Mutations in a nanobody modelled against an Alkaliphilus DUF3189 family protein

Target, the DUF3189 family protein (possibly a single domain of it): MKYIYVFKKNDYAALLAAYIHLKMDYKHIKTKAIEPMKLFFMGIDHKLNEVYIIKSSCKIKILINILNGLATIFNHSIIIINLSKYDSFFYRINKKELNRSINKRMLEWRL

Starting binder, a 113-residue nanobody: DVQLVESGGGLVQPGGSLRLSCAASESTLGGYMFAWYRQGPGEQRELVAVIFTDGSTRYADSVKGRFTISRDNAKNMVYLLMSNLRPEDTAVYYCNRNGFTPWGQGTQVTVSS

This is the structural model for those sequences.
Amino acid sequence: MKYIYVFKKNDYAALLAAYIHLKMDYKHIKTKAIEPMKLFFMGIDHKLNEVYIIKSSCKIKILINILNGLATIFNHSIIIINLSKYDSFFYRINKKELNRSINKRMLEWRL
Amino acid sequence: DVQLVESGGGLVQPGGSLRLSCAASESTLGGYMFAWYRQGPGEQRELVAVIFTDGSTRYADSVKGRFTISRDNAKNMVYLLMSNLRPEDTAVYYCNRNGFTPWGQGTQVTVSS
Repeated sequence: MKYIYVFKKNDYAALLAAYIHLKMDYKHIKTKAIEPMKLFFMGIDHKLNEVYIIKSSCKIKILINILNGLATIFNHSIIIINLSKYDSFFYRINKKELNRSINKRMLEWRL
Repeated sequence: DVQLVESGGGLVQPGGSLRLSCAASESTLGGYMFAWYRQGPGEQRELVAVIFTDGSTRYADSVKGRFTISRDNAKNMVYLLMSNLRPEDTAVYYCNRNGFTPWGQGTQVTVSS
């Protein structure tokens, strides 16, 4: 299975979501500028799922359609996690609330 | 930023053995899962072997029983011991860890009679 986290503005949220998914220590994430429209491999989880992030330069719906189309062509099983909720100014400045919201989604998503 | 450098590749005959090495630029191996991947000509990169933080290992079915992943945290090294090599093992081999870590250049393994 391939998990693809899509986002537009909040590079930190994307890194945080991937780190939480991969059971990595996320207390000291260095935020790096992420090149748009490039699929970045973040690692493999304990169930051997692949984890990717991709920053959109276009509307998120367009990127999601592209990724689903590619998955169909190459017969890949993908799960797209849309992080655009965290592009808001509130989540960009409030890392405690960001951490709580992403951790809650990860727990629910594992179900 | 950590950098990972693969080495130990080469030309080997079928049935031969080779040990690949992955050197980390930082002494943080014990806190990370590491994996070996390979990419053959015109193919997508595929998982070969993984070593988790607790020391447990997993292998692709195609290499199970022939390849062994290990690590030496004191030397900041991860290894892939490849035995009973076959022509289909021919690929560029990469190591990586979890996190936003750049891919290295890889090391070429060629199994040919």

In the starting model, the binder's CDR3 lay along a target strand running from Phe40 to Ile44, and its Phe100 met target Lys32, Phe40 and Met42. CDR1 reached target Met24 and Ile44, CDR2 faced target His46 and Leu48, and framework side chains covered target Phe41 and Ile44. Residues are numbered sequentially along each chain, without an antibody numbering scheme, and all mutations were in the binder. Nothing was measured in the laboratory: every structure and every effect described here is a computational prediction.

Round 1. V50I and F52Y, both in CDR2, greatly reduced predicted binding relative to the starting design, which remained the running best. Val50 had grazed target Leu48, and Phe52 had rested against target His46. The variant could not be placed reliably, so the effects of the added methyl and hydroxyl groups could not be separated.

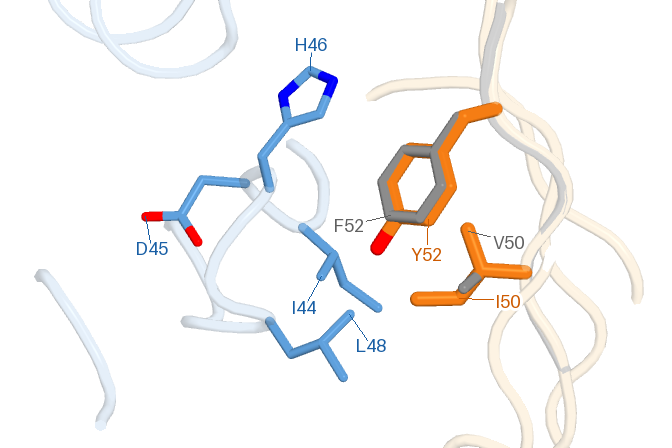
V50I and F52Y laid onto the earlier pose near target His46 and Leu48, with old side chains gray, new ones orange and target residues blue, as in all close-ups. Dashes in these pictures mark polar contacts in a single prediction; the text follows the consensus of the predictions, so the two can differ.

Round 2. G99V in CDR3 was predicted to stabilize the complex and became the running best. Gly99 had offered only a backbone hydrogen bond to target Met42. Valine kept that bond and added side-chain contacts with target Tyr19, Met24 and Met42, probably covering nonpolar surface that glycine left bare. In CDR2, Phe52 gained contact with target Asp45, and Ser56 hydrogen-bonded to target His46. Binder Asp1 lost its salt bridge to target Lys32, and Asn98 lost its contact with target Leu22 and its bond to the target Ile44 backbone.

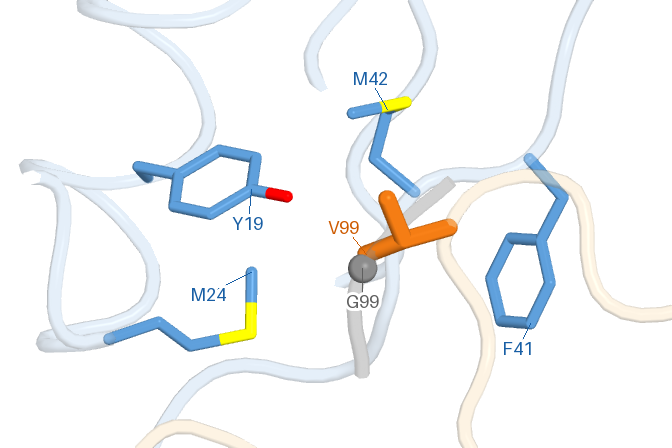
G99V beside target Tyr19, Met24, Phe41 and Met42.

Round 3. F52N left predicted binding essentially unchanged and was not kept. Phe52 had lain against target Asp45 and His46, whereas Asn52 met target Phe40 and Phe41 and hydrogen-bonded to the latter's backbone. The binder had adopted a different pose, so this did not show that asparagine could do the ring's job at the original site.

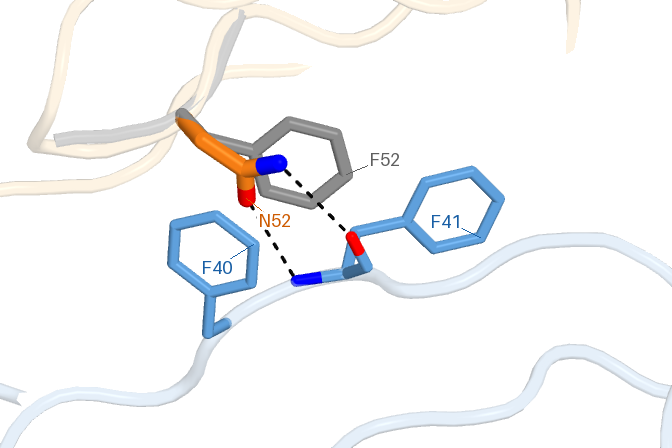
F52N near target Phe40 and Phe41, with the old binder laid onto the new pose.

Round 4. M33F in CDR1 with F100E in CDR3 was computed to be highly unfavorable and was discarded. Met33 had contacted target Gly43 and Ile44, while Phe100 had occupied a pocket lined by target Leu15, Lys32, Ile34, Phe40 and Met42. No dependable complex emerged. A carboxylate would suit that largely hydrophobic pocket poorly, although the rigid ring at position 33 may also have interfered.

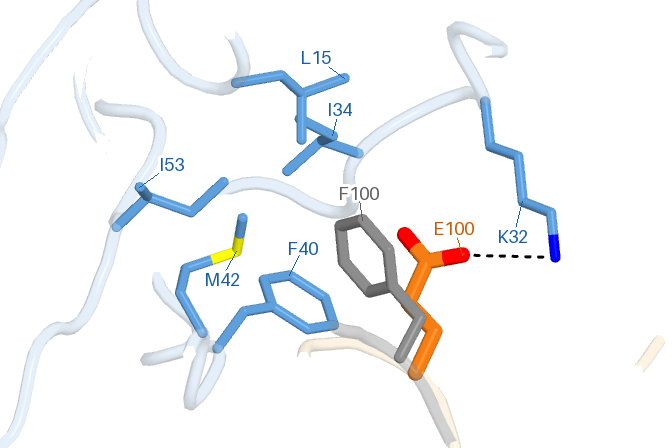
F100E among target Leu15, Lys32, Ile34, Phe40, Met42 and Ile53.

Round 5. D54R in CDR2 reduced predicted binding and was dropped. Asp54 had lightly touched target His46, but arginine found no lasting partner. Binder Ser56 lost its hydrogen bond to that histidine, and Asn98 left target Gly43. New framework hydrogen bonds, from Tyr37 to target Glu50 and from Gln44 to target His76, did not compensate. A short, acidic side chain may fit better beside the histidine.

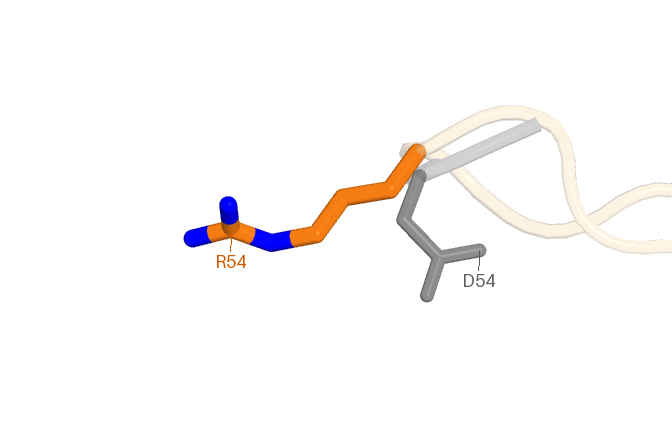
D54R, with the old binder laid onto the new pose and no target residue close enough to be drawn.

Round 6. F52Y combined with N98D in CDR3 was predicted to destabilize the complex severely, and neither was retained. Phe52 had met target Asp45 and His46, and Asn98 had met target Met42 and Gly43. The variant's position was too uncertain to read contacts from. F52Y had now appeared in two unfavorable pairs, but a new charge against the target strand was also a plausible cause.

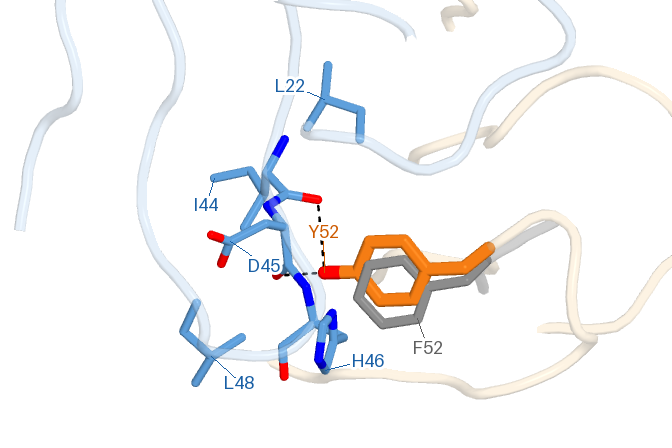
F52Y near target Ile44, Asp45, His46 and Leu48.

Round 7. F52H sharply reduced predicted binding, leaving the running best in place. The phenyl contacts with target Asp45 and His46 gave way to no reliable binding mode. Because this mutation stood alone, it showed that aromaticity was not sufficient here; the original pose may depend on a larger, less polar ring than histidine's.

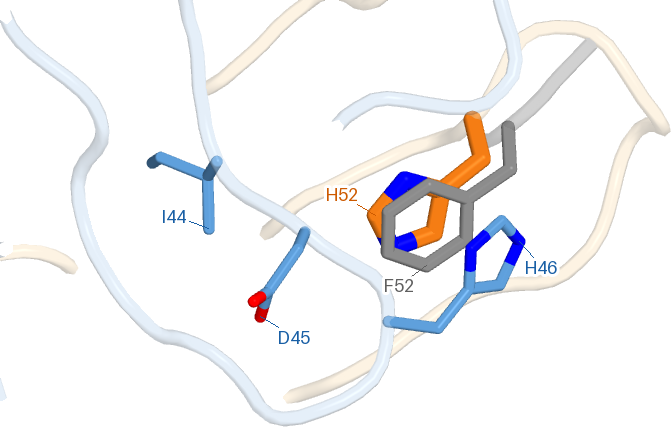
F52H beside target Ile44, Asp45 and His46.

Round 8. F100W was computed to be neutral and was not adopted. Tryptophan preserved the contacts with target Leu15, Lys32, Ile34 and Phe40, exchanged target Met42 for Lys30, and hydrogen-bonded to the Lys30 backbone. Elsewhere, binder Asp1 regained its salt bridge and Asn98 lost contact with target Gly43. The pocket apparently accepted a larger ring, with gains and losses balancing.

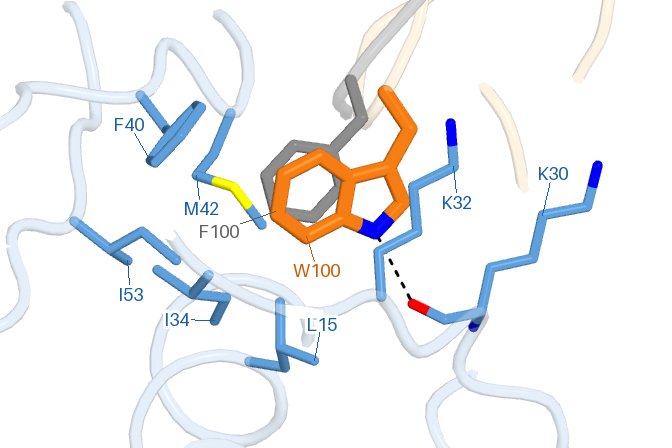
F100W among target Leu15, Lys30, Lys32, Ile34, Phe40 and Met42.

Round 9. Y32L in CDR1 and T53V in CDR2 were together computed to be strongly unfavorable and were set aside. Tyr32 had skimmed target Tyr19 and Met24, while Thr53 had touched target Met24 and hydrogen-bonded to the target Lys23 backbone. The variant had no well-defined placement. Valine resembles threonine in shape but lacks its hydroxyl, so loss of that bond was one possible cause, and loss of the Tyr32 ring another.

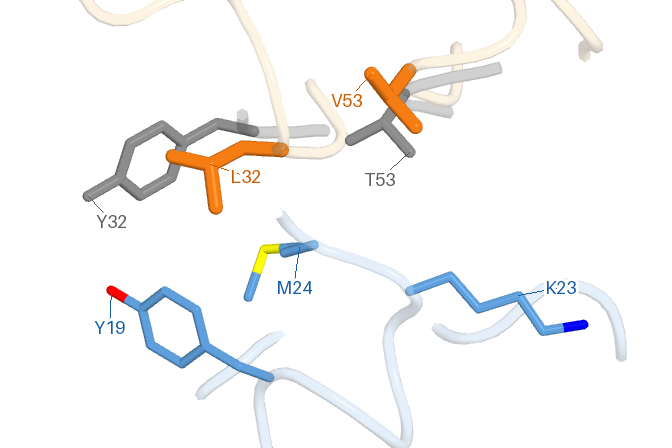
Y32L and T53V laid onto the earlier pose near target Tyr19, Lys23 and Met24.

Round 10. G31Y in CDR1 with N98G in CDR3 improved predicted binding, and both entered the running best. Gly31 had only brushed target Met24 and Asp25, whereas tyrosine reached the helical target residue His28. Position 98 went from firm contact with target Met42 and Gly43 to a light touch along target Phe41 to Gly43. The added ring contact, a looser fit at the strand, or both could have accounted for the gain.

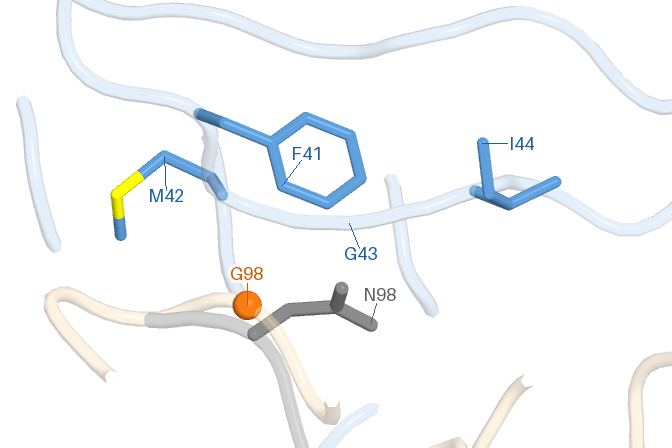
N98G along target Phe41, Met42, Gly43 and Ile44.

Round 11. With G98K and F100Y, predicted binding was greatly reduced, and the pair was rejected. Gly98 had sat close to target Phe41, Met42 and Gly43, and Phe100 had filled its pocket. The model could not settle on a complex. Lysine may have crowded the strand, or the tyrosine hydroxyl may have been poorly accommodated among nonpolar residues.

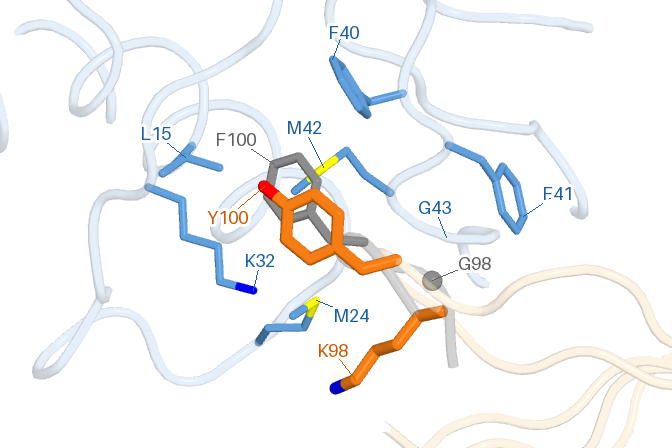
G98K and F100Y near target Leu15, Lys32, Phe40, Phe41, Met42 and Gly43.

Round 12. G98A had no clear effect on predicted binding, so glycine stayed. Alanine pressed more firmly against target Phe41 and Met42, but neighboring Val99 lost its backbone hydrogen bond to target Met42. There seemed to be room for a methyl group, at some cost to backbone pairing.

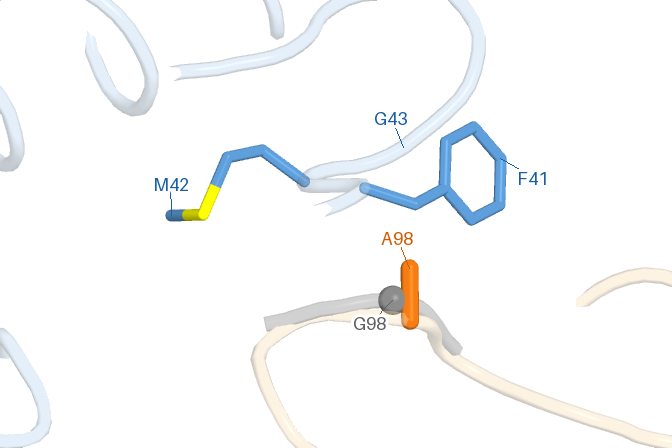
G98A beside target Phe41, Met42 and Gly43.

Round 13. F100W, now on the background containing Tyr31 and Gly98, again left predicted binding unchanged and was not kept. As in round 8, the indole stayed in the pocket and traded target Met42 for contact and a backbone hydrogen bond with target Lys30.

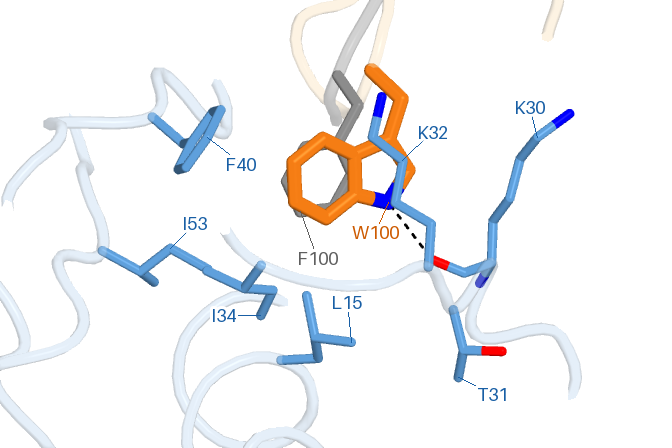
F100W near target Leu15, Lys30, Lys32, Ile34 and Phe40.

Round 14. D54F with G98A was predicted to destabilize the complex greatly and was not carried forward. The light contacts of Asp54 with target His46, and of Gly98 with the target strand, were replaced by no credible arrangement. Since G98A alone had been neutral, D54F was the likelier cause. Together with round 5, this suggested that bulky replacements for Asp54 were poorly tolerated.

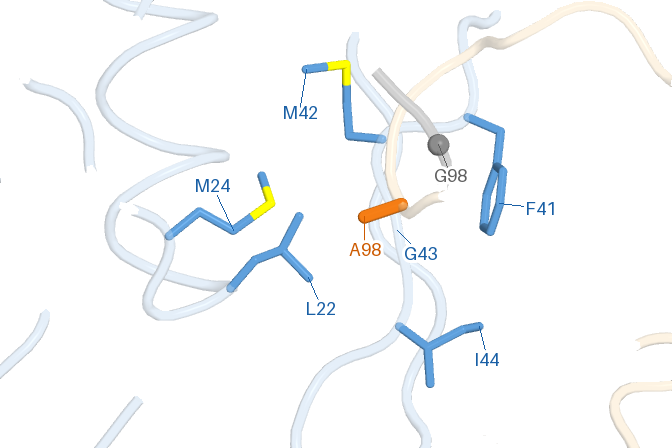
G98A laid onto the earlier pose near target Phe41, Met42, Gly43 and Ile44.

Round 15. F34V in CDR1 was computed to be favorable and joined the running best. Neither side chain made a persistent contact with the target, so the contacts did not explain the result. This position usually points into a nanobody's core, where a smaller residue might alter how CDR1 sits.

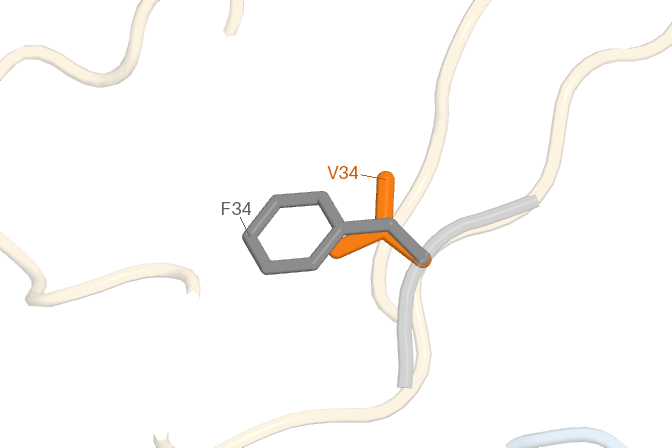
F34V, with no target residue close enough to be drawn.

Round 16. T53Y caused a large reduction in predicted binding and was discarded. Tyrosine lay against target Lys23 and Asp25 but lost threonine's hydrogen bond to the Lys23 backbone. Binder Asp54 also lost a hydrogen bond it had by then formed with target His46. Added framework contacts with target Ile44 and Leu48 did not offset this. Consistent with round 9, the position appeared to need a hydroxyl held close to the main chain.

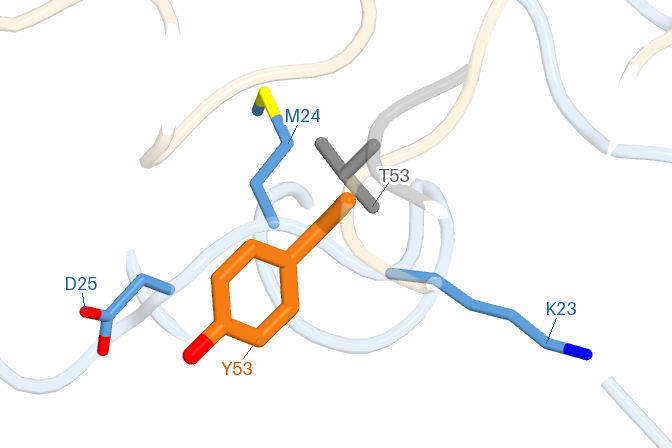
T53Y beside target Lys23, Met24 and Asp25.

Round 17. M33N in CDR1 and R58Y in CDR2 were jointly predicted to stabilize the complex, giving a new running best. Met33 had leaned on target Gly43 and Ile44. Asparagine instead hydrogen-bonded to the backbones of target Leu22 and Ile44 and contacted target Met24, which Val99 relinquished. Tyr58 kept arginine's contact with target Leu48. An amide bridging two target segments and an uncharged ring beside leucine were both plausible benefits, but neither was tested alone.

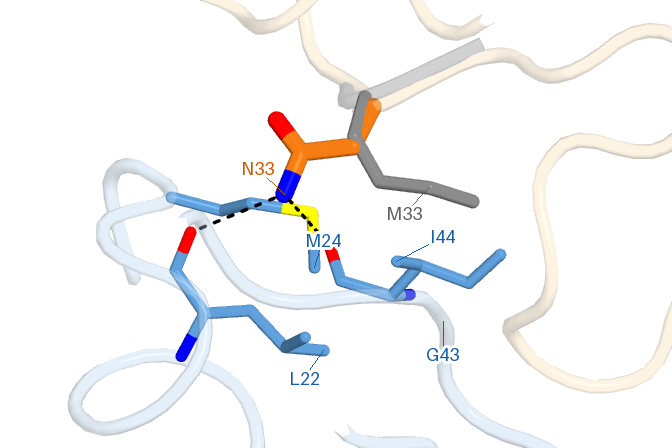
M33N among target Leu22, Met24, Gly43 and Ile44.

Round 18. F52A with F100Y was computed to be very unfavorable, and the running best stood. Alanine retained target His46 but lost target Asp45. Tyr100 retained target Leu15 and Lys32 but lost target Ile34, Phe40, Met42 and Ile53, most of the pocket's hydrophobic lining. The hydrogen bonds from binder Asp54 and Ser56 to target His46, and from Val99 to target Met42, also disappeared. Despite some new contacts elsewhere, both regions appeared to loosen, and neither mutation could be singled out.

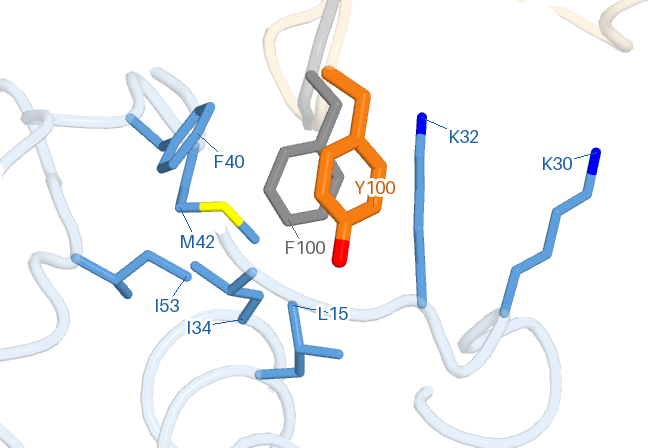
F100Y near target Leu15, Lys32, Ile34, Phe40, Met42 and Ile53.

Round 19. Y31F in CDR1 with N96R in CDR3 left predicted binding about the same and was not adopted. Phe31 still met target His28, suggesting that this contact relied on the ring more than the hydroxyl. Arg96 lay against target Phe41, which asparagine had only grazed, and Val50 gained target Ile44. In exchange, Val99 lost its backbone bond to target Met42, and Phe100 lost contact with the same residue.

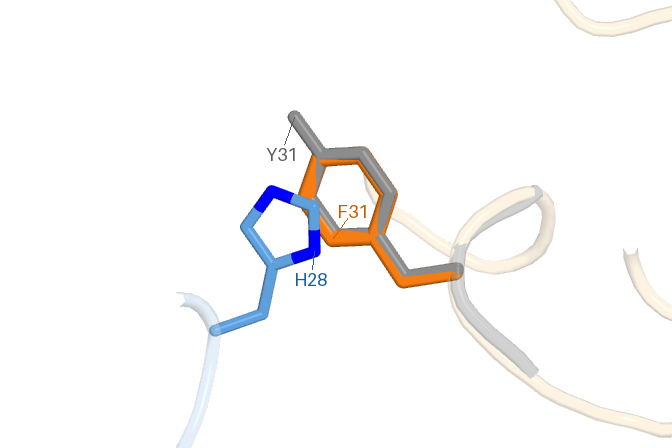
Y31F beside target His28.

The best design overall was that of round 17, carrying G31Y, M33N, F34V, R58Y, N98G and G99V. Its predicted binding was greatly improved over the start, and its interface was modelled with confidence.

Final binder: DVQLVESGGGLVQPGGSLRLSCAASESTLGYYNVAWYRQGPGEQRELVAVIFTDGSTYYADSVKGRFTISRDNAKNMVYLLMSNLRPEDTAVYYCNRGVFTPWGQGTQVTVSS

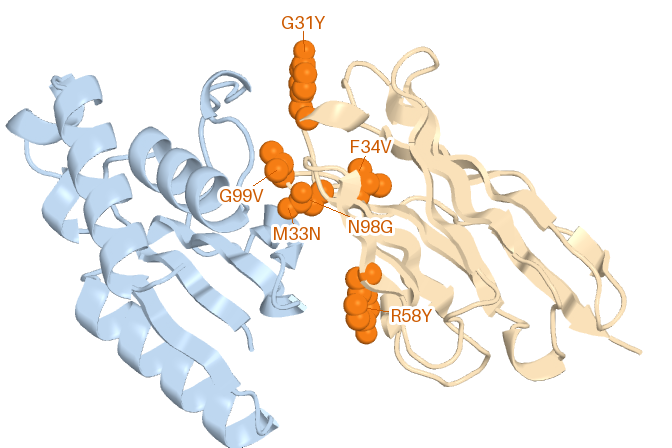
The final complex, with the target pale blue, the binder pale orange and side chains that differ from the start shown as orange spheres.

Overall, the predictions favored a CDR3 paired with the target backbone at Phe41 and Met42. This meant glycine or alanine at binder position 98, valine at 99 against target Tyr19 and Met42, and phenylalanine or tryptophan at 100 in the hydrophobic pocket around target Leu15, Ile34 and Phe40. In CDR2, they favored Phe52 against target Asp45 and His46, Thr53 bonded to the target Lys23 backbone, and short polar Asp54 and Ser56 bonded to target His46. An aromatic ring at 31 facing target His28, Asn33 bridging the target Leu22 and Ile44 backbones, and Tyr58 on target Leu48 were supported only in paired mutations. Val34 was favored without touching the target, and framework Tyr37 and Leu47 covered target Ile44.

The predictions argued against histidine at binder position 52 and bulky residues at 53 or 54. Less certainly, because they were tried only in pairs, they disfavored tyrosine or alanine at 52, valine at 53, phenylalanine at 33, a charge at 98, and glutamate or tyrosine at 100.